# Substitutions in a minibinder against a CopG family protein

The target is a ribbon-helix-helix protein of the CopG family from Sphingomonas.

Target sequence: MDTVDLPRGGGSQAISTKLDPEQLARFELAVASSGLSRAAFIRAAVLREMVVLRPYEPLMAQGLATLAAFRAAVRSGRAVDDALVHRLELLVGELHLLAEIELR

Starting binder sequence: SFEALSPRHQDNLTRLMEIVEEEKEILASLKNPSPEDVEKVNAFIKEFEDNAKEILENDELTDQQIYKKLTEMLISALKIALILRAEKEAERA

Predicted structure:
Amino acid sequence: MDTVDLPRGGGSQAISTKLDPEQLARFELAVASSGLSRAAFIRAAVLREMVVLRPYEPLMAQGLATLAAFRAAVRSGRAVDDALVHRLELLVGELHLLAEIELR
Amino acid sequence: SFEALSPRHQDNLTRLMEIVEEEKEILASLKNPSPEDVEKVNAFIKEFEDNAKEILENDELTDQQIYKKLTEMLISALKIALILRAEKEAERA
Repeated sequence: MDTVDLPRGGGSQAISTKLDPEQLARFELAVASSGLSRAAFIRAAVLREMVVLRPYEPLMAQGLATLAAFRAAVRSGRAVDDALVHRLELLVGELHLLAEIELR
Repeated sequence: SFEALSPRHQDNLTRLMEIVEEEKEILASLKNPSPEDVEKVNAFIKEFEDNAKEILENDELTDQQIYKKLTEMLISALKIALILRAEKEAERA
């Protein structure tokens, strides 16, 4: 299993992961087909995945719905259960990624 | 101005502002909240209100810039909710 490094200068941080042999072979074919350097391909793919697969409108709708559930629980005197807390935390993480990468 | 916003942006902004107004009321209702949590919530409220003000007062913002500010406002509201939930649970204990 090979480790793939993503070195970035100018204040960036490197991230790495491992691909099994089949994944690596597919990765190398994709890079060759793209005409991009290995690093440029990885950067583009990571940014595209974070943006294209997490469209703004569904996340906004989910966030507002989750906050409405929070408000309803508080108004009724009910405890805000752990499932709702988990959804809030997941949304914060997903929205931070969207805000930092796509909406700059 | 509000009227310059798309209907989608108007709806999102309105709903976010309603939520944070309720969160302010919840904060005020806490019996003995930690000073640290009060400070964090007030900071997120200020960040939220600064973004709302820019959306409402700067008609030069692009659609993308408005999306970014609305997303930041949602993040602020979600973080406030998490702190308020923790405080409400501490009161129940």

All structures and binding outcomes here are computed predictions, with no experimental measurements behind them.

## Ile75Trp

With Ile75Trp, predicted binding is about the same as for the starting design, which serves as the reference. In binder helix 3, isoleucine rests against target Leu95 and His96. Tryptophan keeps the Leu95 contact and leans on target Val92, hydrogen bonding to its backbone, while binder Lys79 loses its hold on target His96. Gains and losses may cancel, and the substitution is not kept.

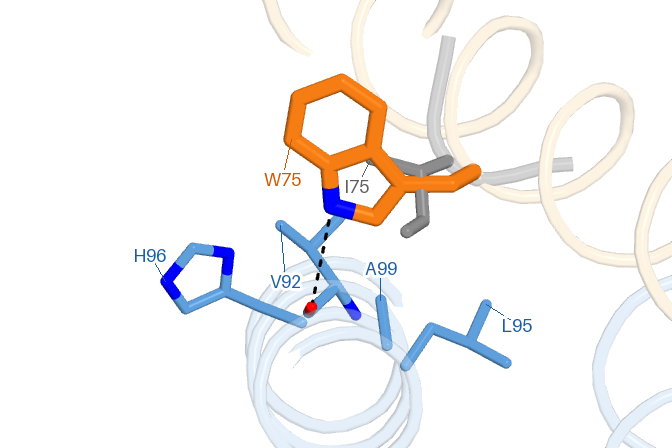
Ile75Trp, with the old side chain in gray, the new one in orange, and target Val92, Leu95, His96 and Ala99 in blue. Only one of the repeated predictions is pictured each time, with dashes for its possible hydrogen bonds; the description keeps to bonds found in a majority of the models.

## Ile19Val/Glu23Gln/Leu78Phe

The modelled interface deteriorates sharply with Ile19Val/Glu23Gln/Leu78Phe. Binder Leu78 sits among target Leu67, Leu91 and Val92, and phenylalanine also reaches target Gly63 and Leu88. In helix 1, the shorter Val19 only grazes target Leu67, and Gln23 remains peripheral. The ring may crowd a site that leucine already fills, but the three effects cannot be separated.

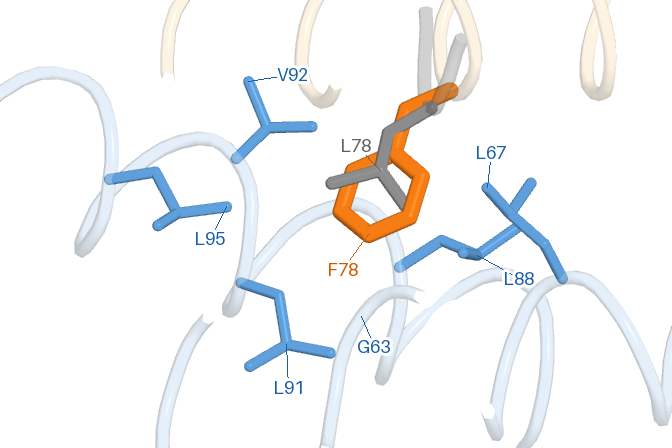
Leu78Phe among target Gly63, Leu67, Leu88, Leu91, Val92 and Leu95.

## Glu22Gln/Leu74Ile/Leu84Ala

Glu22Gln/Leu74Ile/Leu84Ala is predicted to weaken binding greatly, and the binder can no longer be placed reliably. In the reference, binder Glu22 forms a salt bridge with target Arg75, Leu74 lies against target Met60, Gly63 and Leu95, and Leu84 brushes target Phe70. Neutralizing the charge, moving the branch point at position 74 or trimming position 84 could each contribute.

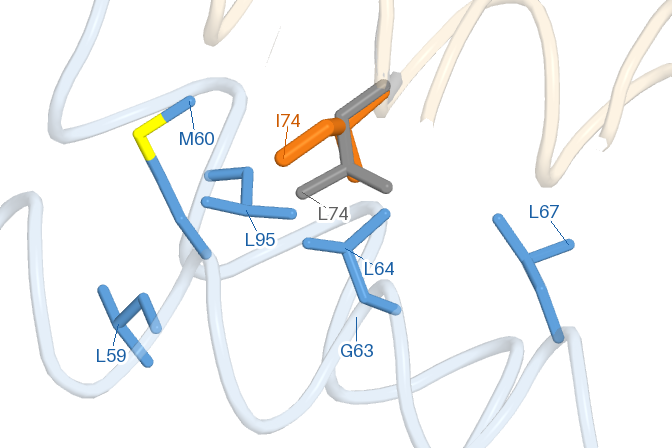
Leu74Ile near target Met60, Gly63, Leu67 and Leu95.

## Ile26Val

Shortening a helix 1 side chain through Ile26Val is predicted to weaken binding. Isoleucine covers target Phe70 and Val74, whereas valine, one carbon smaller, leaves the ring and hardly reaches Val74. This hydrophobic patch seems to need the extra length.

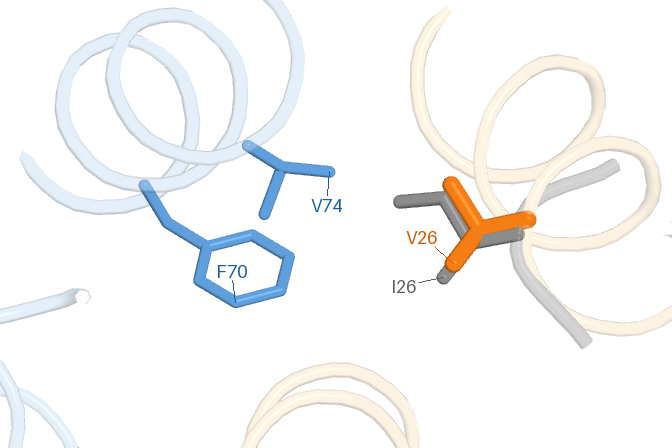
Ile26Val beside target Phe70 and Val74.

## Ile26Trp

When Ile26Trp enlarges the same side chain, the modelled interface deteriorates. Tryptophan still meets target Phe70 and Val74, but elsewhere binder Ala81 parts from target Leu88, and binder Lys68 from target Arg104. Taken with the valine result, this suggests that the site selects for shape and size as well as hydrophobicity. Ile26 stays.

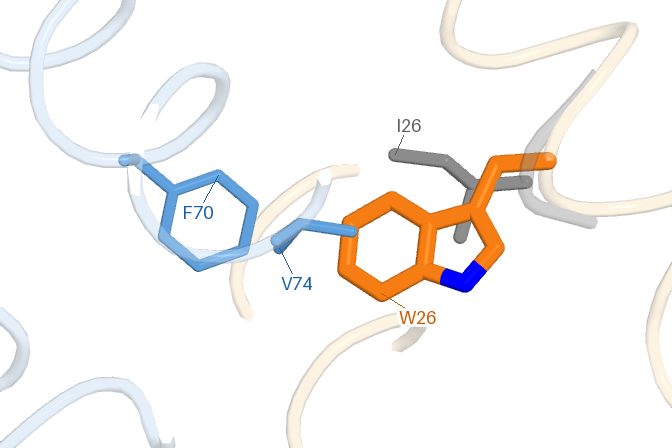
Ile26Trp beside target Phe70 and Val74.

## Leu82Tyr/Arg92Ser

The pair Leu82Tyr/Arg92Ser is predicted to weaken binding. In helix 3, Leu82 touches target Leu88 and Glu89. Tyrosine trades Leu88 for target Val85 and hydrogen bonds to Glu89, while Ser92 gives up faint contacts with target Gly77 and Ala79. Binder Leu78 and Ala81 also lose some packing, so the new hydrogen bond may be poor compensation for a disturbed nonpolar surface. Neither substitution is tested alone.

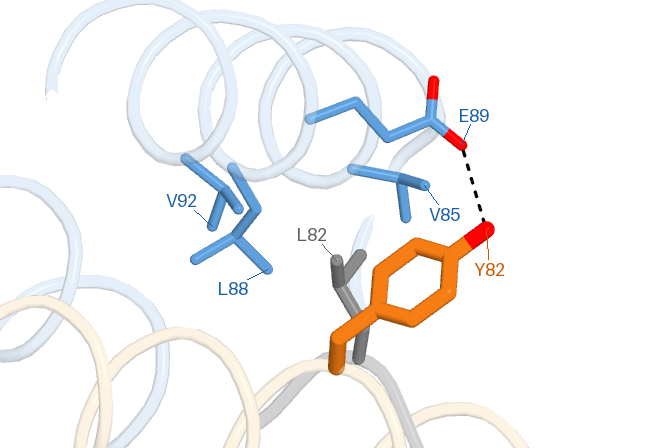
Leu82Tyr with target Val85, Leu88, Glu89 and Val92.

## Leu70Thr/Lys79Met

With Leu70Thr/Lys79Met, both in helix 3, the modelled interface deteriorates. Threonine exchanges a glancing contact with target Met60 for a hydrogen bond to target Tyr56. Methionine preserves the lysine's contact with target Val92, but lacks its amino group and no longer touches or hydrogen bonds to target His96. The cost could come from either position.

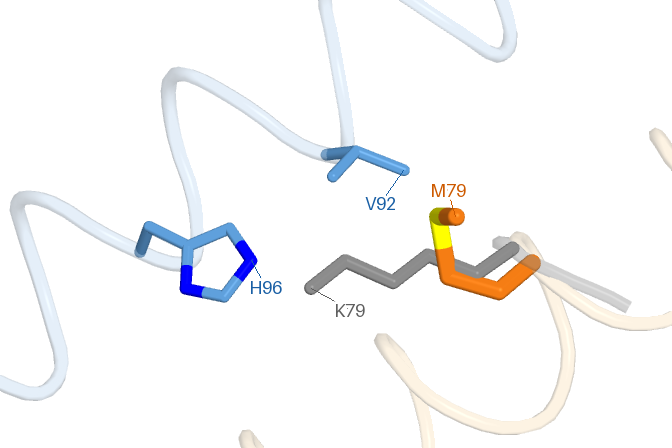
Lys79Met facing target Val92 and His96.

## Glu23Lys

The charge reversal Glu23Lys in helix 1 is predicted to weaken binding severely. Glutamate only skims target Leu67 and Phe70. Lysine settles against that phenylalanine, and binder Ile26 loses its own contact with the ring. The lysine may displace better packing, or its charge may be unwelcome near target Arg71 and Arg75, but the contacts do not fully explain so large a loss.

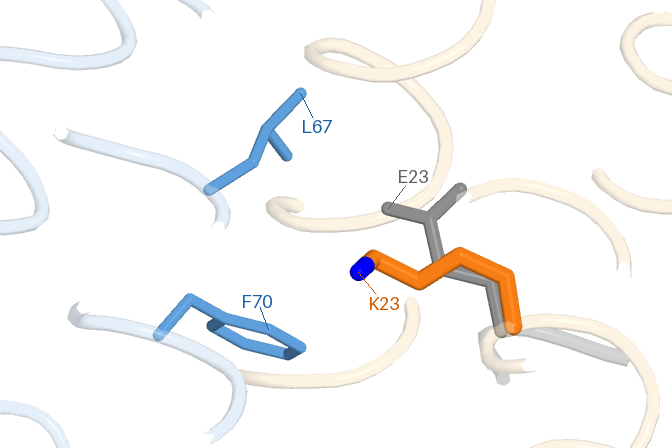
Glu23Lys next to target Leu67 and Phe70.

## Leu74Phe

Leu74Phe makes the modelled interface deteriorate drastically, leaving no trustworthy bound arrangement. Leucine fits against target Met60, Gly63 and Leu95. A glycine leaves a shallow hollow in a helix surface, and this one plausibly accepts leucine but not a rigid aromatic ring. As a single substitution, this candidate shows that binder position 74 is sensitive in itself.

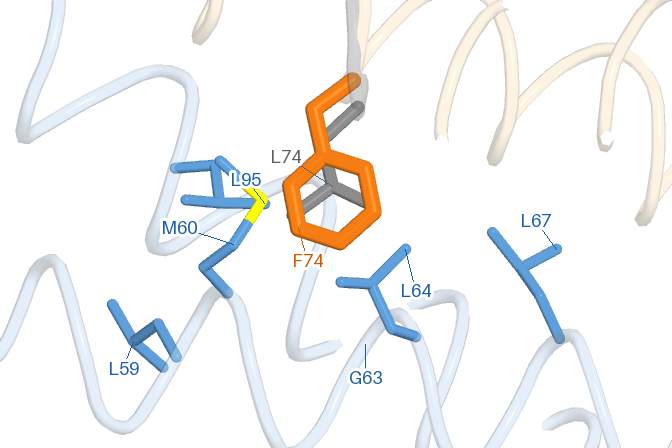
Leu74Phe among target Leu59, Met60, Gly63, Leu64, Leu67 and Leu95.

## Ala81Leu

Ala81Leu, in helix 3, is predicted to weaken binding. Alanine tucks against target Phe70 and Leu88, while leucine spreads over target Leu67, Phe70, Arg71 and Val74. The binder shifts, breaking the salt bridge from Glu22 to target Arg75 and pulling Ile26 off target Phe70, although other salt bridges form. The larger side chain probably acts as a wedge where the helices need to approach closely.

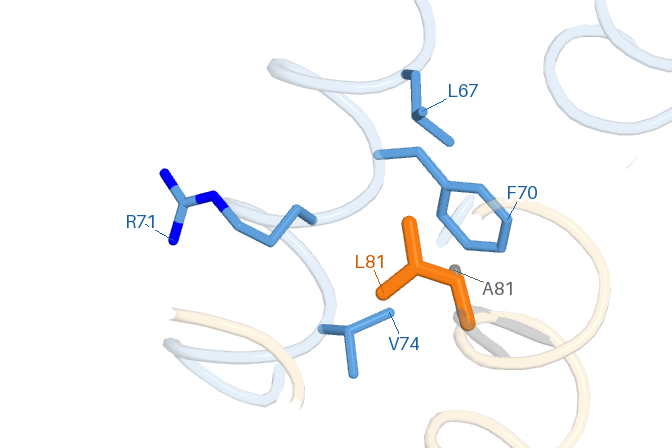
Ala81Leu with target Leu67, Phe70, Arg71 and Val74, the old binder overlaid on the new pose.

## Leu78Glu/Leu82Thr/Arg85Lys

Under Leu78Glu/Leu82Thr/Arg85Lys the modelled interface deteriorates badly, and no dependable complex emerges. The two binder leucines normally cover a nonpolar stretch that includes target Leu67, Leu88, Leu91 and Val92, while Arg85 holds the backbone of target Val80. Burying a carboxylate at position 78 is a likely penalty, though the other substitutions may add to it.

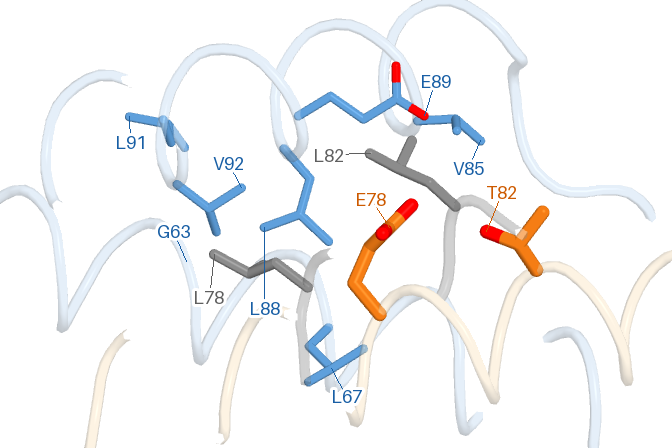
Leu78Glu and Leu82Thr with target Leu67, Leu88, Glu89, Leu91 and Val92.

## Arg85Ile

With Arg85Ile, the modelled interface improves. This helix 3 arginine makes a salt bridge to target Asp82 and a hydrogen bond to the backbone of target Val80. Isoleucine gives up both, keeps the packing against target Val80 and Val85, and adds target Phe70. Exposed polar interactions compete with water, so a compact hydrophobic group may be worth more on this largely nonpolar patch. This candidate becomes the reference.

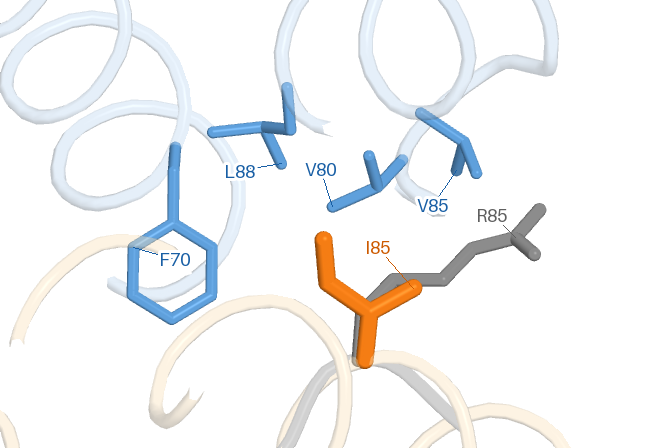
Arg85Ile with target Phe70, Val80, Val85 and Leu88, the old binder overlaid on the new pose.

## Thr71Val

Thr71Val leaves predicted binding essentially unchanged. In the current reference, this helix 3 threonine contacts target Tyr56 and Leu95; valine makes only light contact with target Met60 and Leu95. The side chains are similar in shape, and replacing a hydroxyl with a methyl apparently offers no net benefit. Thr71 is retained.

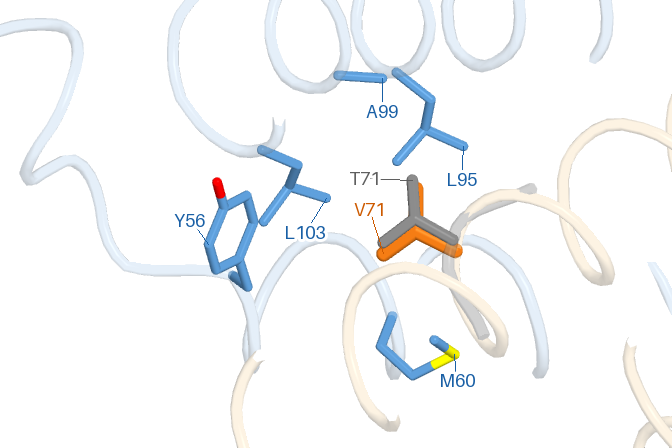
Thr71Val surrounded by target Tyr56, Met60, Leu95, Ala99 and Leu103.

## Arg15Gln/Gln64Lys/Lys88Ile

Arg15Gln/Gln64Lys/Lys88Ile is predicted to strengthen binding. In helix 1, Gln15 lies on target Leu64 as arginine did. In helix 3, Lys64 swaps a hydrogen bond to the backbone of target Glu102 for packing against target Leu103, and Ile88 lightly touches target Val74 where lysine had no lasting partner. Binder Arg92 also gains a hydrogen bond to the backbone of target Arg78.

Added nonpolar contact and less positive charge near the target's arginines may both help, but no single substitution can take the credit. All three pass into the new reference.

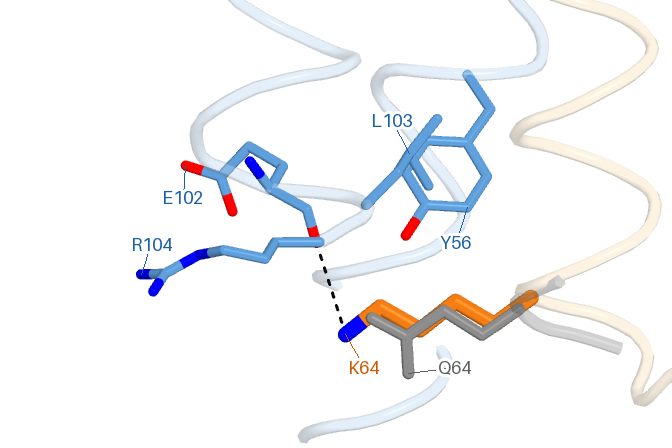
Gln64Lys near target Tyr56, Glu102, Leu103 and Arg104.

## Ile19Ala/Glu23Ala/Lys79Thr

The modelled interface holds about level with Ile19Ala/Glu23Ala/Lys79Thr, and the reference stands. Ala19 keeps target Arg71 but loses target Leu67, Ala23 makes no consistent contact, and Thr79 lets go of target His96. New packing of binder Ala77 against target Leu67, and of binder Leu78 and Ala81 against target Leu88, may compensate. Since Glu23 can be removed here, the Glu23Lys penalty probably reflects the added lysine more than the missing glutamate.

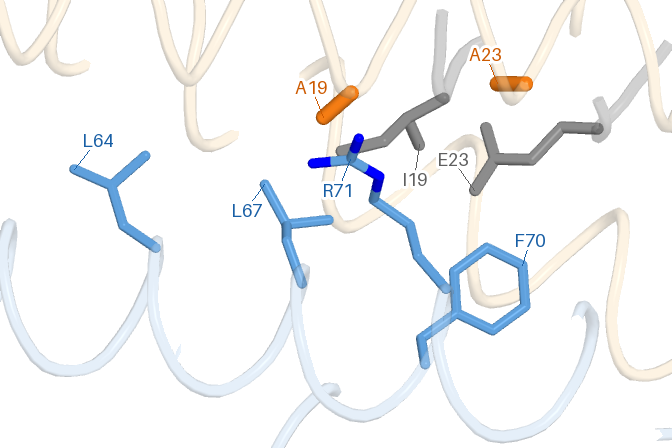
Ile19Ala and Glu23Ala opposite target Leu64, Leu67, Phe70 and Arg71.

## Arg8Phe

Predicted binding hardly changes with Arg8Phe in helix 1. Arginine forms a salt bridge with target Glu57, which phenylalanine merely brushes, and binder Tyr67 loses its hydrogen bond to the same glutamate. These polar links therefore appear to contribute little overall. The reference keeps Arg8.

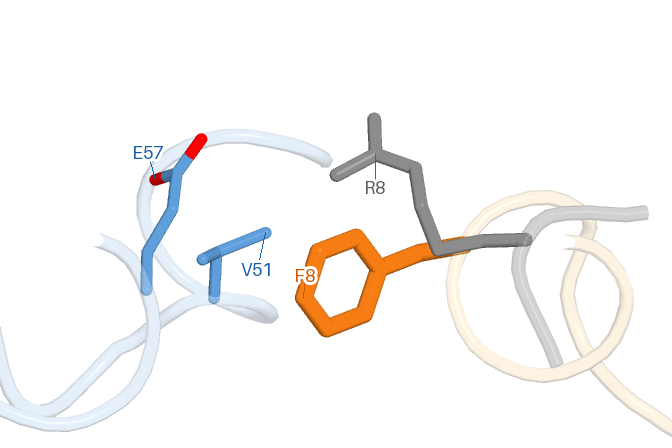
Arg8Phe with target Val51 and Glu57.

## Lys68Asn/Leu74Pro

Lys68Asn/Leu74Pro is predicted to weaken binding profoundly, with no credible placement of the binder. In the reference, Lys68 lies against target Leu103 and Leu74 occupies the hollow at target Gly63. Proline lacks both leucine's reach and a backbone amide hydrogen, so it probably empties that site and distorts helix 3. This fits the other replacements of Leu74, although Asn68 may share responsibility.

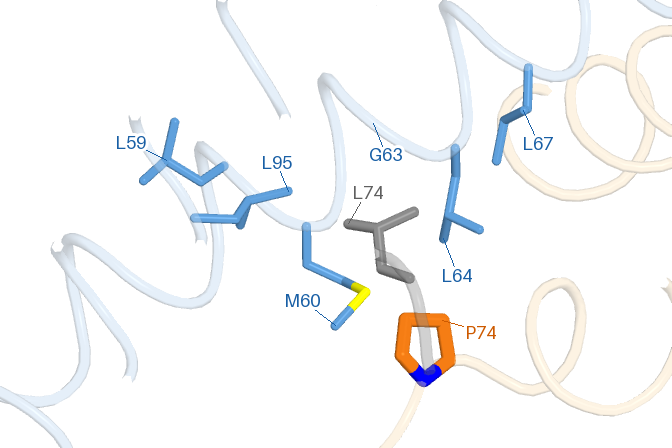
Leu74Pro with target Met60, Gly63, Leu67 and Leu95, the variant overlaid on the earlier design's pose.

## Leu70Lys/Ala81Ile/Leu82Gln

The modelled interface deteriorates steeply with Leu70Lys/Ala81Ile/Leu82Gln. Lys70 now rests on target Met60, Ile81 extends beyond target Phe70 to Leu67 and Leu88, and Gln82 keeps target Leu88 but loses target Glu89. These contacts alone do not explain the drop. Bulk at position 81 is a suspect, given Ala81Leu, as is the exchange of two leucines for polar residues.

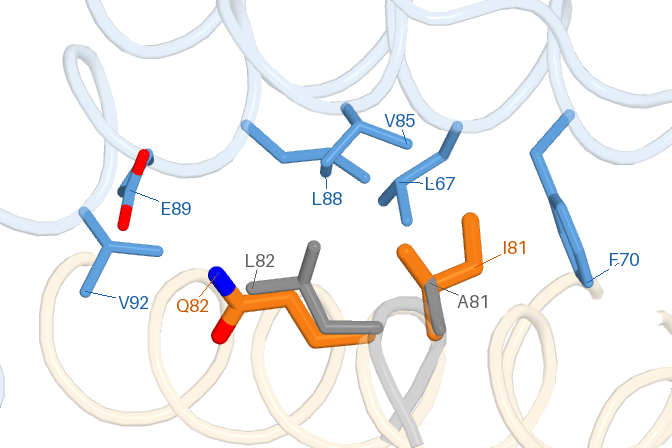
Leu82Gln and Ala81Ile with target Leu67, Phe70, Leu88 and Glu89.

## Asn12Leu/Tyr67Ala

Asn12Leu/Tyr67Ala is predicted to strengthen binding. In helix 1, Leu12 keeps the asparagine's contact with target Met60 and adds target Tyr56. In helix 3, Ala67 gives up the tyrosine's contacts with target Leu53 and Glu57, hydrogen bond included, but still meets target Tyr56 and gains target Leu103. Binder Lys68 picks up target Ala99, though binder Glu72 comes close to the like-charged target Glu100.

Removing the ring may let the helix sit closer while leucine supplies nonpolar cover, but their separate effects are unknown. Both substitutions are carried forward.

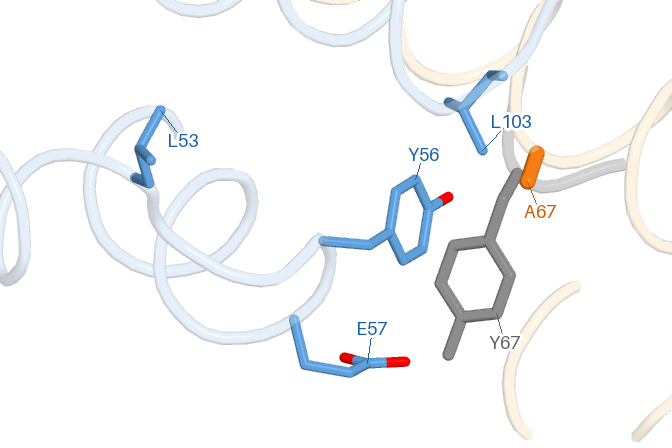
Tyr67Ala with target Leu53, Tyr56, Glu57 and Leu103.

## The resulting design

The best design combines Asn12Leu/Arg15Gln/Gln64Lys/Tyr67Ala/Arg85Ile/Lys88Ile. Its interface is modelled with confidence, and it is predicted to bind far better than the starting binder.

Final binder sequence: SFEALSPRHQDLLTQLMEIVEEEKEILASLKNPSPEDVEKVNAFIKEFEDNAKEILENDELTDKQIAKKLTEMLISALKIALILIAEIEAERA

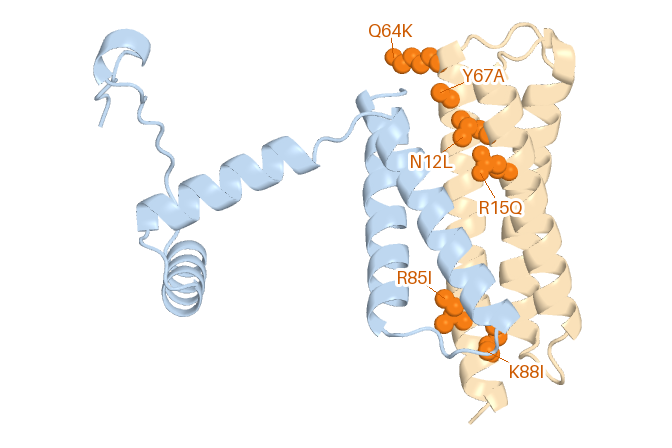
The whole final complex, with the target in pale blue, the binder in pale orange and side chains that differ from the start as orange spheres.

## What this target wants from a binder

The predictions favor a closely fitted hydrophobic stripe along binder helix 3. Leu74 fills the hollow at target Gly63, Leu78 meets target Leu67, Leu91 and Val92, and Leu82 covers target Leu88. Around target Phe70, they favor a small alanine at binder position 81 and isoleucine at positions 85 and 26.

Helix 1 supports this stripe, with Glu22 pairing with target Arg71 and Arg75. Near target Tyr56, binder Leu12 and Ala67 are favored as a pair, and elsewhere binder Gln15, Lys64 and Ile88 are favored as a set. Binder positions 8, 71 and 75 tolerate the replacements tried, without predicted gain.

The predictions argue against replacing binder Leu74, enlarging Ala81, resizing Ile26 or placing lysine at position 23. Aromatic or polar residues at 78 and 82, and polar ones at 70, also look unfavorable, though they appear only alongside other substitutions. Overall, the models favor nonpolar side chains sized to their sites over extra bulk or extra hydrogen bonds.